User: Which surface of the target does this nanobody cover? The target is UPF0235 protein CVT80_05070, from Alphaproteobacteria.

Target sequence: MAARPRVSAEFDPAPFLDGTPFAVRATPRAGAEALRCEPGPPPVLHVRVTAPPDAGRANAAVVALLARALGVPKTRLELLRGGSGRDKLFRVRP

Starting nanobody: QVQLVESGGGLVQPGGSLRLSCAASGFTFIDYRMNWVRQPPGKGLEWVSAIYSDGSRTYYADSVEGRFTIIRDNDKKMVYLQMTSLKTEDTAVYYCARVPQGNDIIFGGNLDPEGQGTQVTVSS

Predicted structure:
Amino acid sequence: MAARPRVSAEFDPAPFLDGTPFAVRATPRAGAEALRCEPGPPPVLHVRVTAPPDAGRANAAVVALLARALGVPKTRLELLRGGSGRDKLFRVRP
Amino acid sequence: QVQLVESGGGLVQPGGSLRLSCAASGFTFIDYRMNWVRQPPGKGLEWVSAIYSDGSRTYYADSVEGRFTIIRDNDKKMVYLQMTSLKTEDTAVYYCARVPQGNDIIFGGNLDPEGQGTQVTVSS
């Protein structure tokens, strides 16, 4: 049996699920979809999406990626600020 | 030396099932998140699925969610892709790929294959 202790090496969505707003930095027109957590305080989720930079398509892609990465339905994600900019504030509704 | 050896592909009718295997060696398997990617005929690589190093979380492309299941066996250093309800658009060469565990998740096309892949052909 492998005895290596699990450290917080993998991205852990749990801190983002309690309704506390969190910062997102979006990069549209990326080569791949990705999420990286810049540790805090406060943490920032850097989100790369392949969608073009227009706000409607970029925001939809960011919501879809966050839903997948956090393991929640898109309907629980709320964009609080930054609808047209790269710096956004989200929360996950309980 | 790092090796990822894919197997289990074949010819199957639409609606059928296959289970792909990926045998890993030459690296510390539990330090890596594992992925399946595929290359349809004449197209680039398409990300399919990922599983955390400890197996605690799985991720799927929208096109396969509900139909495919990624599994890992850390004792045997194996990754599997259980495919059901196969469609003609699932026809591709399938590769497994490794990414070091970390504070990021990558859902796509910069995952470079290290093995030869296994051909899956879905045709009526």
């Amino acid at each position: 049996m492998a005895a290596r202790p699990r450290v917080s090496a993998e991205f852990d969505p749990a801190p983002f699920l309690d309704g506390t707003p969190f910062a997102v930095r979006a990069t549209p027109r990326a080569g791949a979809e990705a999420l990286r957590c810049e540790p805090g305080p406060p943490p920032v989720l850097h989100v790369r999406v392949t969608a073009p930079p227009d706000a409607g398509r970029a925001n939809a892609a960011v919501v879809a990626l966050l839903a997948r990465a956090l393991g929640v339905p898109k309907t629980r994600l709320e964009l609080l600020r930054g609808g047209s900019g790269r710096d956004k504030l989200f929360r996950v509704r309980p | 030396q790092v090796q990822l050896v894919e197997s289990g592909g074949g010819l199957v009718q639409p609606g059928g099932s296959l289970r792909l295997s990926c045998a890993a060696s030459g690296f510390t398997f539990i330090d890596y998140r594992m992925n399946w990617v595929r290359q349809p005929p004449g197209k680039g690589l398409e990300w399919v699925s990922a599983i955390y190093s400890d197996g605690s979380r799985t991720y799927y492309a929208d096109s396969v969610e509900g139909r495919f299941t990624i599994i890992r066996d850390n004792d045997k250093k194996m990754v599997y892709l259980q495919m059901t309800s196969l469609k003609t658009e699932d026809t591709a060469v399938y590769y497994c790929a490794r990414v070091p565990q970390g504070n990021d998740i990558i859902f796509g096309g910069n995952l470079d294959p290290e093995g030869q892949g296994t051909q899956v052909t879905v045709s009526s």

Expert: It covers a target loop carrying E10, F11 and P13, a strand from E33 to R36, and a helical patch of L65, R68 and A69. All structures here are predicted, and every binding outcome is computed from them rather than measured. Numbering runs sequentially along each chain, without an antibody scheme. Each step is compared with the template, the best design so far.

User: What does the binder replacement F107I do to the interaction?

Expert: It is predicted to loosen it greatly. The binder's F107 lies against target E33, L65, R68 and A69, and its backbone hydrogen-bonds to that of E33. With isoleucine, no reliable pose emerges. The shorter, branched side chain probably fits the helix less well than a flat ring.

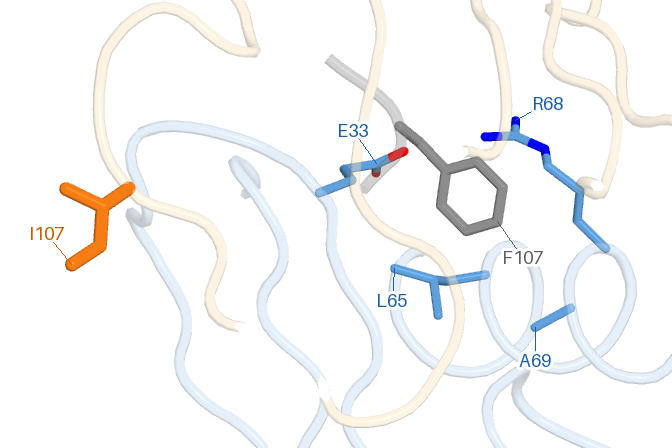
F107I is overlaid on the template's pose, with the old side chain gray, the new one orange, and target E33, L65, R68 and A69 blue. These views use one predicted model apiece and draw its polar contacts as dashes; the text counts only contacts that most of the models share.

User: Does I105M make the binder stickier?

Expert: No, far less sticky in the prediction. The binder's I105 touches target F11 and A69 and pairs its backbone with target L35. The variant has no dependable placement. Methionine is also hydrophobic, so isoleucine's branched, strand-favoring shape may be what matters.

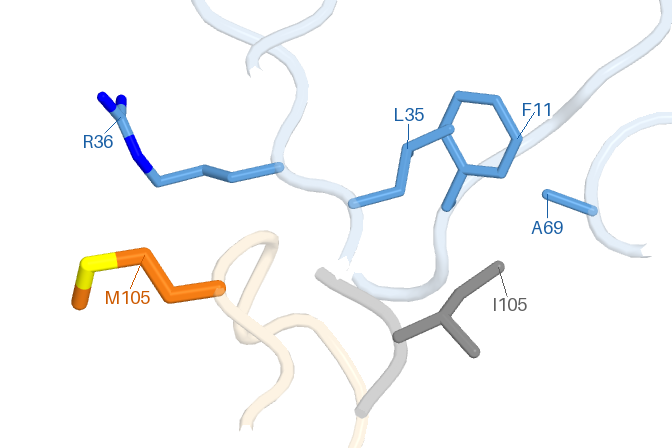
I105M is overlaid on the template's pose beside target F11, L35, R36 and A69.

User: Does G102K with N103V improve binding, or is it a liability?

Expert: It is a large predicted liability. In the template, these residues form backbone hydrogen bonds with target A9, E10, F11 and C37, whereas the variant cannot be placed with confidence. Lysine may crowd a spot suited to glycine, but this step cannot separate the two replacements.

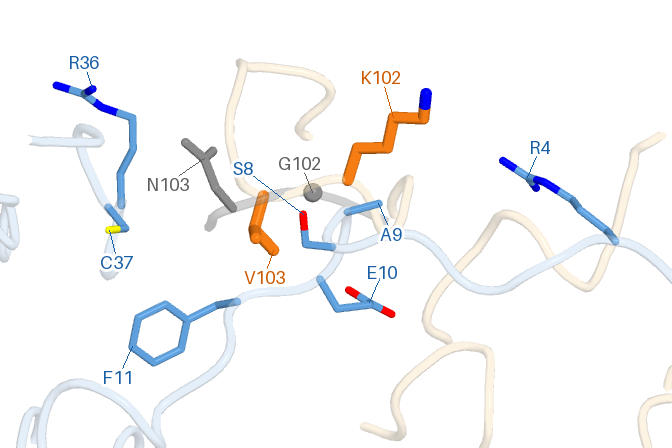
G102K and N103V are overlaid on the template's pose near target A9, E10, F11 and C37.

User: Should Y52V be considered a downgrade from the template?

Expert: Yes, a predicted downgrade. The binder's Y52 rests on target E10 and F11 and hydrogen-bonds to the F11 backbone. Valine has neither the reach nor the hydroxyl, which may be why its pose is uncertain.

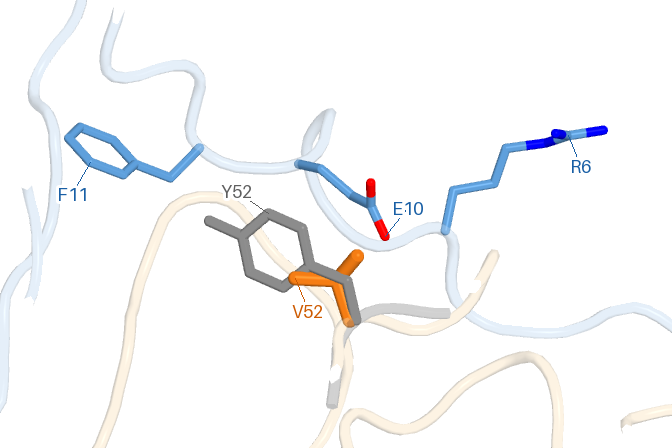
Y52V is shown with target R6, E10 and F11.

User: How does R57M affect the interaction?

Expert: The modelled interaction loosens sharply. The binder's R57 leans on P13 in the target loop, and methionine yields no trustworthy pose. A long, uncharged chain appears insufficient, although this contact does not explain so large a loss.

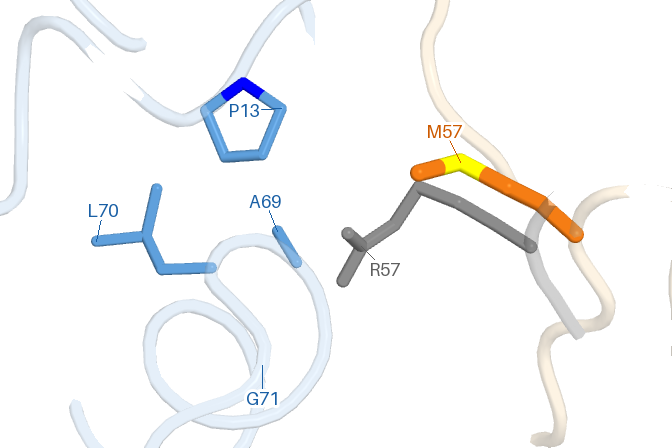
R57M is shown with target P13, A69, L70 and G71.

User: Is the binder stickier with F107Q and G108K together?

Expert: No, it is expected to be much less sticky, and no clear pose forms. Polar glutamine replaces the ring on the target helix, while lysine adds bulk where glycine just grazes target A32 and E33. Either could be responsible.

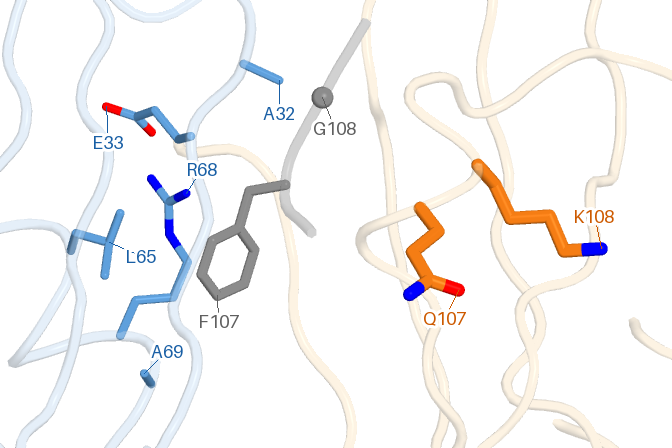
F107Q and G108K are overlaid on the template's pose near target A32, E33, L65, R68 and A69.

User: Does Y52R with N103E help binding or hurt it?

Expert: It hurts predicted binding badly. The pair replaces the tyrosine on target E10 and F11 and the asparagine bonded to target A9 and C37, leaving no credible pose. This step alone cannot divide the blame, and the starting design remains the template.

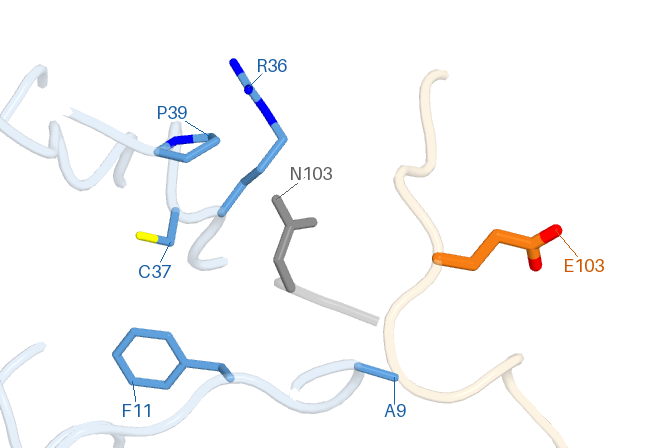
N103E is overlaid on the template's pose near target A9, F11, R36 and C37.

User: Is N103E with D112E a downgrade?

Expert: No, a predicted upgrade, and it becomes the template. Neither glutamate contacts the target steadily, so the asparagine's bonds disappear, as do those from binder S53 to target E10 and binder G102 to target F11. In exchange, binder D104 forms salt bridges with target R36 and R48, and binder G108 pairs its backbone with target E33.

The grip seems to shift toward the target's strands, though neither replacement can be credited alone. Since N103E is tolerated here, Y52R looks the likelier problem in the previous step.

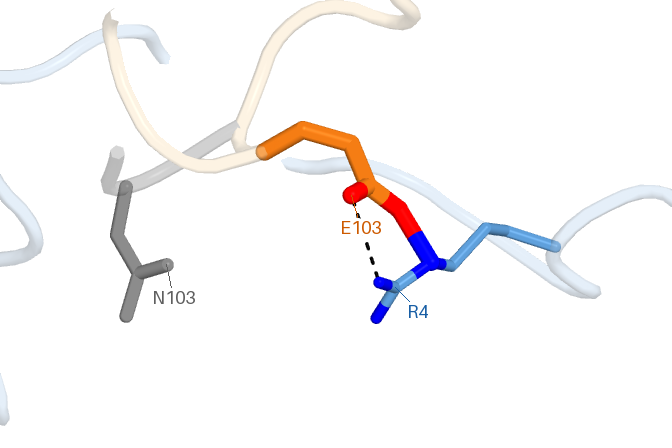
N103E is shown near target R4, with the earlier binder overlaid on the new pose.

User: What does Q101A do to the interaction?

Expert: It tightens the predicted interaction and is carried forward. Glutamine touches target V7 and E10, while alanine keeps only E10. Binder S53 regains its hydrogen bonds to target E10 and binder Y52 settles against target F11, although binder D104 loses its salt bridge to target R36. A small nonpolar side chain may let its neighbors seat better.

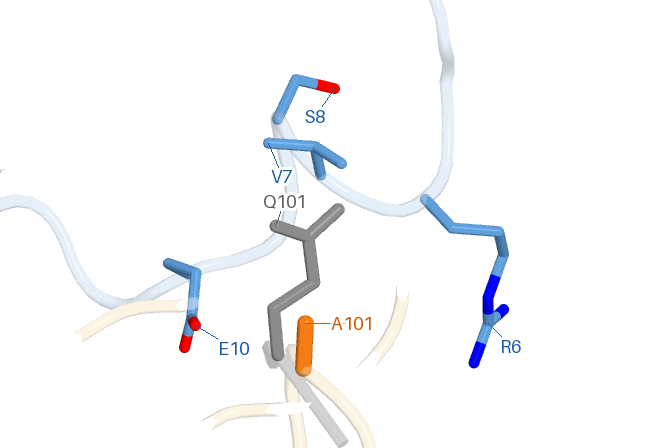
Q101A is shown with target R6, V7, S8 and E10.

User: Does R57D make the binder stickier?

Expert: No, it is computed to be far less sticky. Short, acidic aspartate replaces the arginine lying on target P13, and the pose becomes unreliable. As methionine also fares poorly, this position may need both length and a positive tip.

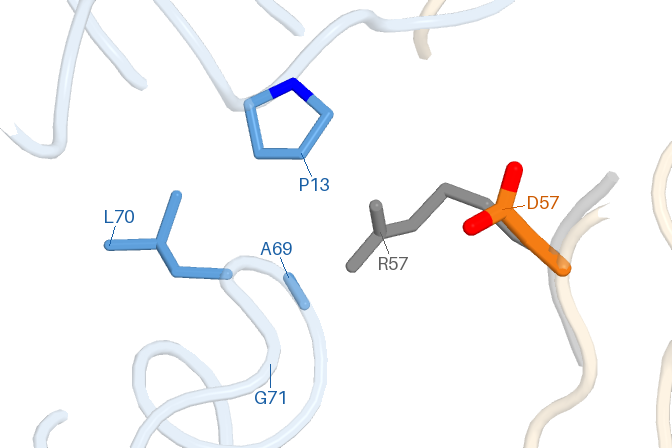
R57D is overlaid on the template's pose near target P13, A69, L70 and G71.

User: Is D54I an improvement or a liability?

Expert: A serious predicted liability, with no convincing pose. Binder D54 forms a salt bridge with target R6 in the starting design but has no stable partner in the template, so contacts do not explain this. Aspartate might support the turn of its own loop.

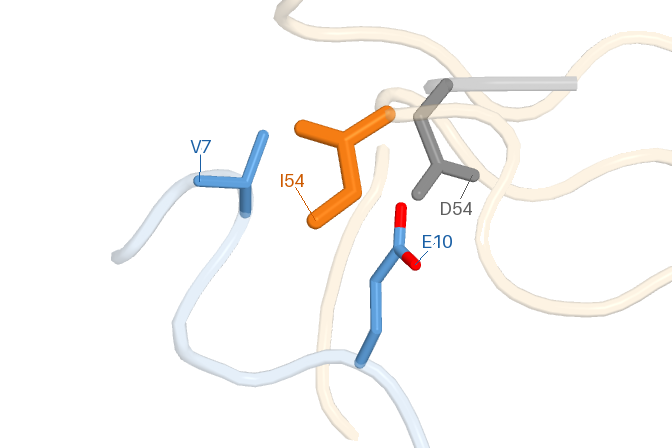
D54I is shown with target V7 and E10.

User: Would A101S count as a downgrade?

Expert: Yes, a steep one in the prediction. Serine keeps alanine's contact with target E10 and adds a hydrogen bond to it, while binder N110 gains one to the backbone of target G31. These contacts do not account for the loss. Perhaps stripping water from the hydroxyl costs more than the bond repays.

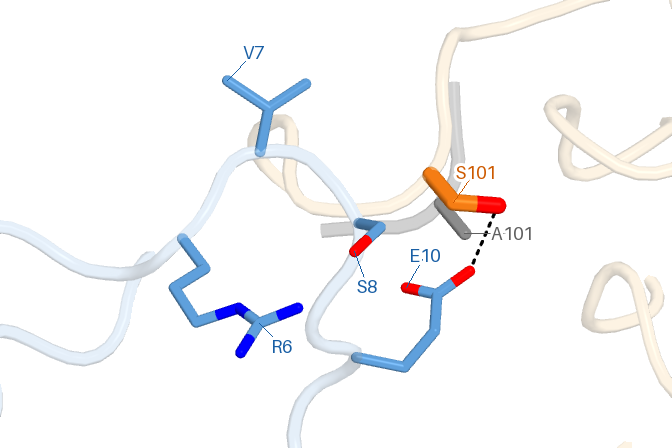
A101S is shown with target R6, V7, S8 and E10.

User: What does Y52R alone do to the interaction?

Expert: It loosens the modelled interaction severely. Arginine might seem a natural partner for target E10, yet no reliable pose results. As with valine, the likely cost is losing the ring against target E10 and F11, along with the hydrogen bond to the F11 backbone.

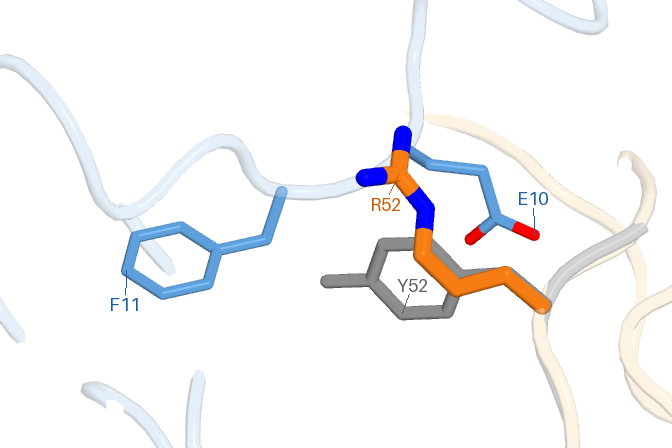
Y52R is overlaid on the template's pose beside target E10 and F11.

User: Is the binder stickier with N110G?

Expert: Yes, it is predicted to be stickier, and N110G joins the template. Asparagine only brushes target G31, and glycine only brushes target G31 and A32, so contacts say little about why. Glycine may let the binder's long loop bend with less strain.

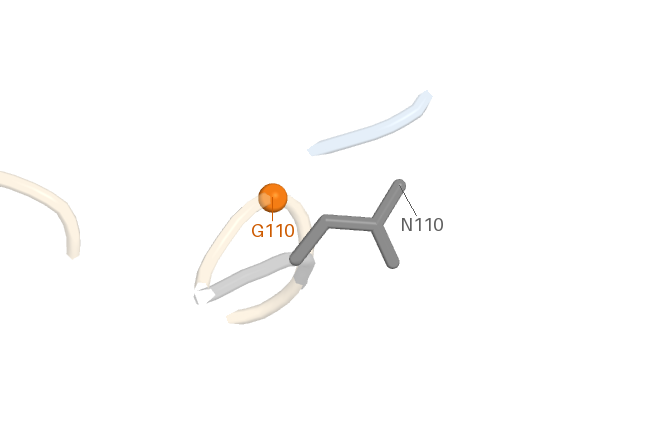
N110G is shown with no target residue near enough to draw.

User: Does G102R improve binding, or is it a liability?

Expert: It is a major predicted liability. Glycine skims target A9 and E10, while arginine skims only A9. Binder R33 stops packing against target E10, and binder D54 ends up near that same glutamate, bringing two negative charges together. The added bulk probably disturbs the fit around this loop.

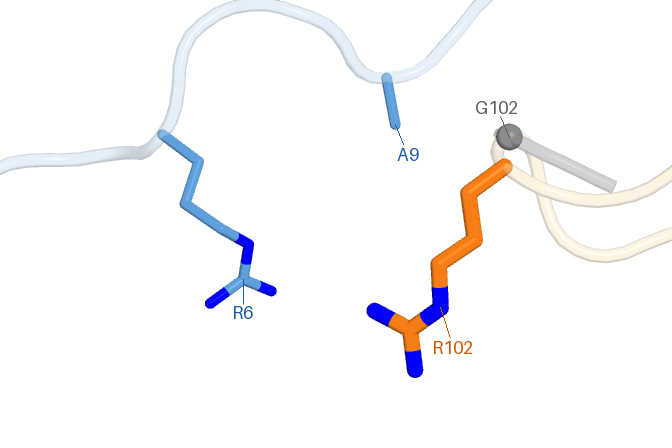
G102R is shown with target R6 and A9.

User: Should Y52R with F107N be considered a downgrade?

Expert: Yes, a large predicted downgrade, without a dependable pose. The binder gives up one ring on target E10 and F11 and another on target L65, R68 and A69. Y52R is already damaging alone, so the share due to F107N is unknown.

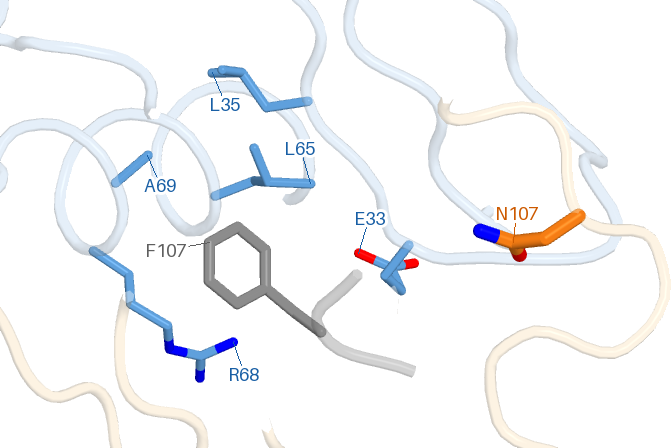
F107N is overlaid on the template's pose near target E33, L35, L65, R68 and A69.

User: How does F107W change the interaction?

Expert: It is predicted to loosen it greatly. Tryptophan keeps phenylalanine's backbone bond and helix contacts and also presses on target E33, A34 and L35. However, binder D62 loses its salt bridge to target R68, and target E10 loses packing from binder R33 and a hydrogen bond from binder S53. The larger ring may push the rest of the interface out of position.

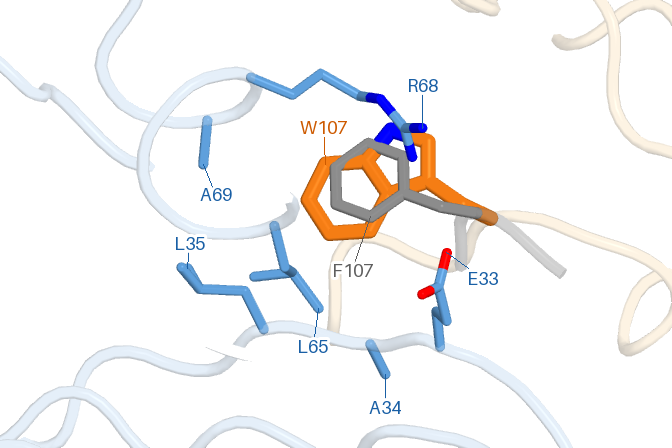
F107W is shown with target E33, A34, L35, L65, R68 and A69.

User: Which design is best overall?

Expert: The one carrying Q101A, N103E, N110G and D112E. Its modelled interface is confident, and its predicted binding is far better than the starting design's.

Its sequence: QVQLVESGGGLVQPGGSLRLSCAASGFTFIDYRMNWVRQPPGKGLEWVSAIYSDGSRTYYADSVEGRFTIIRDNDKKMVYLQMTSLKTEDTAVYYCARVPAGEDIIFGGGLEPEGQGTQVTVSS

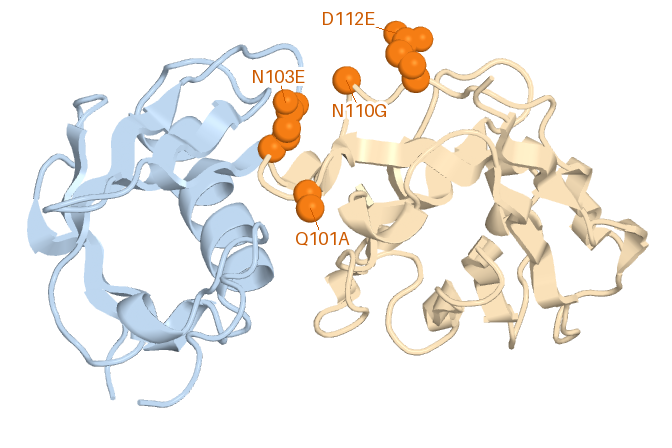
The whole final complex shows the target in pale blue and the binder in pale orange, with side chains that differ from the start as orange spheres.

User: What does this target want from a binder?

Expert: Along the target's strand and helix, the predictions favor closely fitted hydrophobic side chains on a paired backbone. Binder F107 covers target L65, R68 and A69, and branched binder I105 reaches target F11. The backbones of binder I105, F107 and G108 bond to target L35 and E33. Acidic binder D104 and D62 meet target R48 and R68, and aromatic binder W47 and Y59 lie on the helix, though none of those four is varied here.

At the target loop, they favor binder Y52 on E10 and F11, binder R57 on P13, and binder R33 and S53 bonding to E10. They also prefer small residues at binder positions 101, 102 and 110, namely alanine and two glycines, along with D54 and the E103 and E112 pair.

They disfavor shrinking or enlarging the binder's ring at 107, methionine at 105, replacing Y52 or R57, a polar side chain at 101, and bulk at 102. Extra contacts at one position do not guarantee better predicted binding.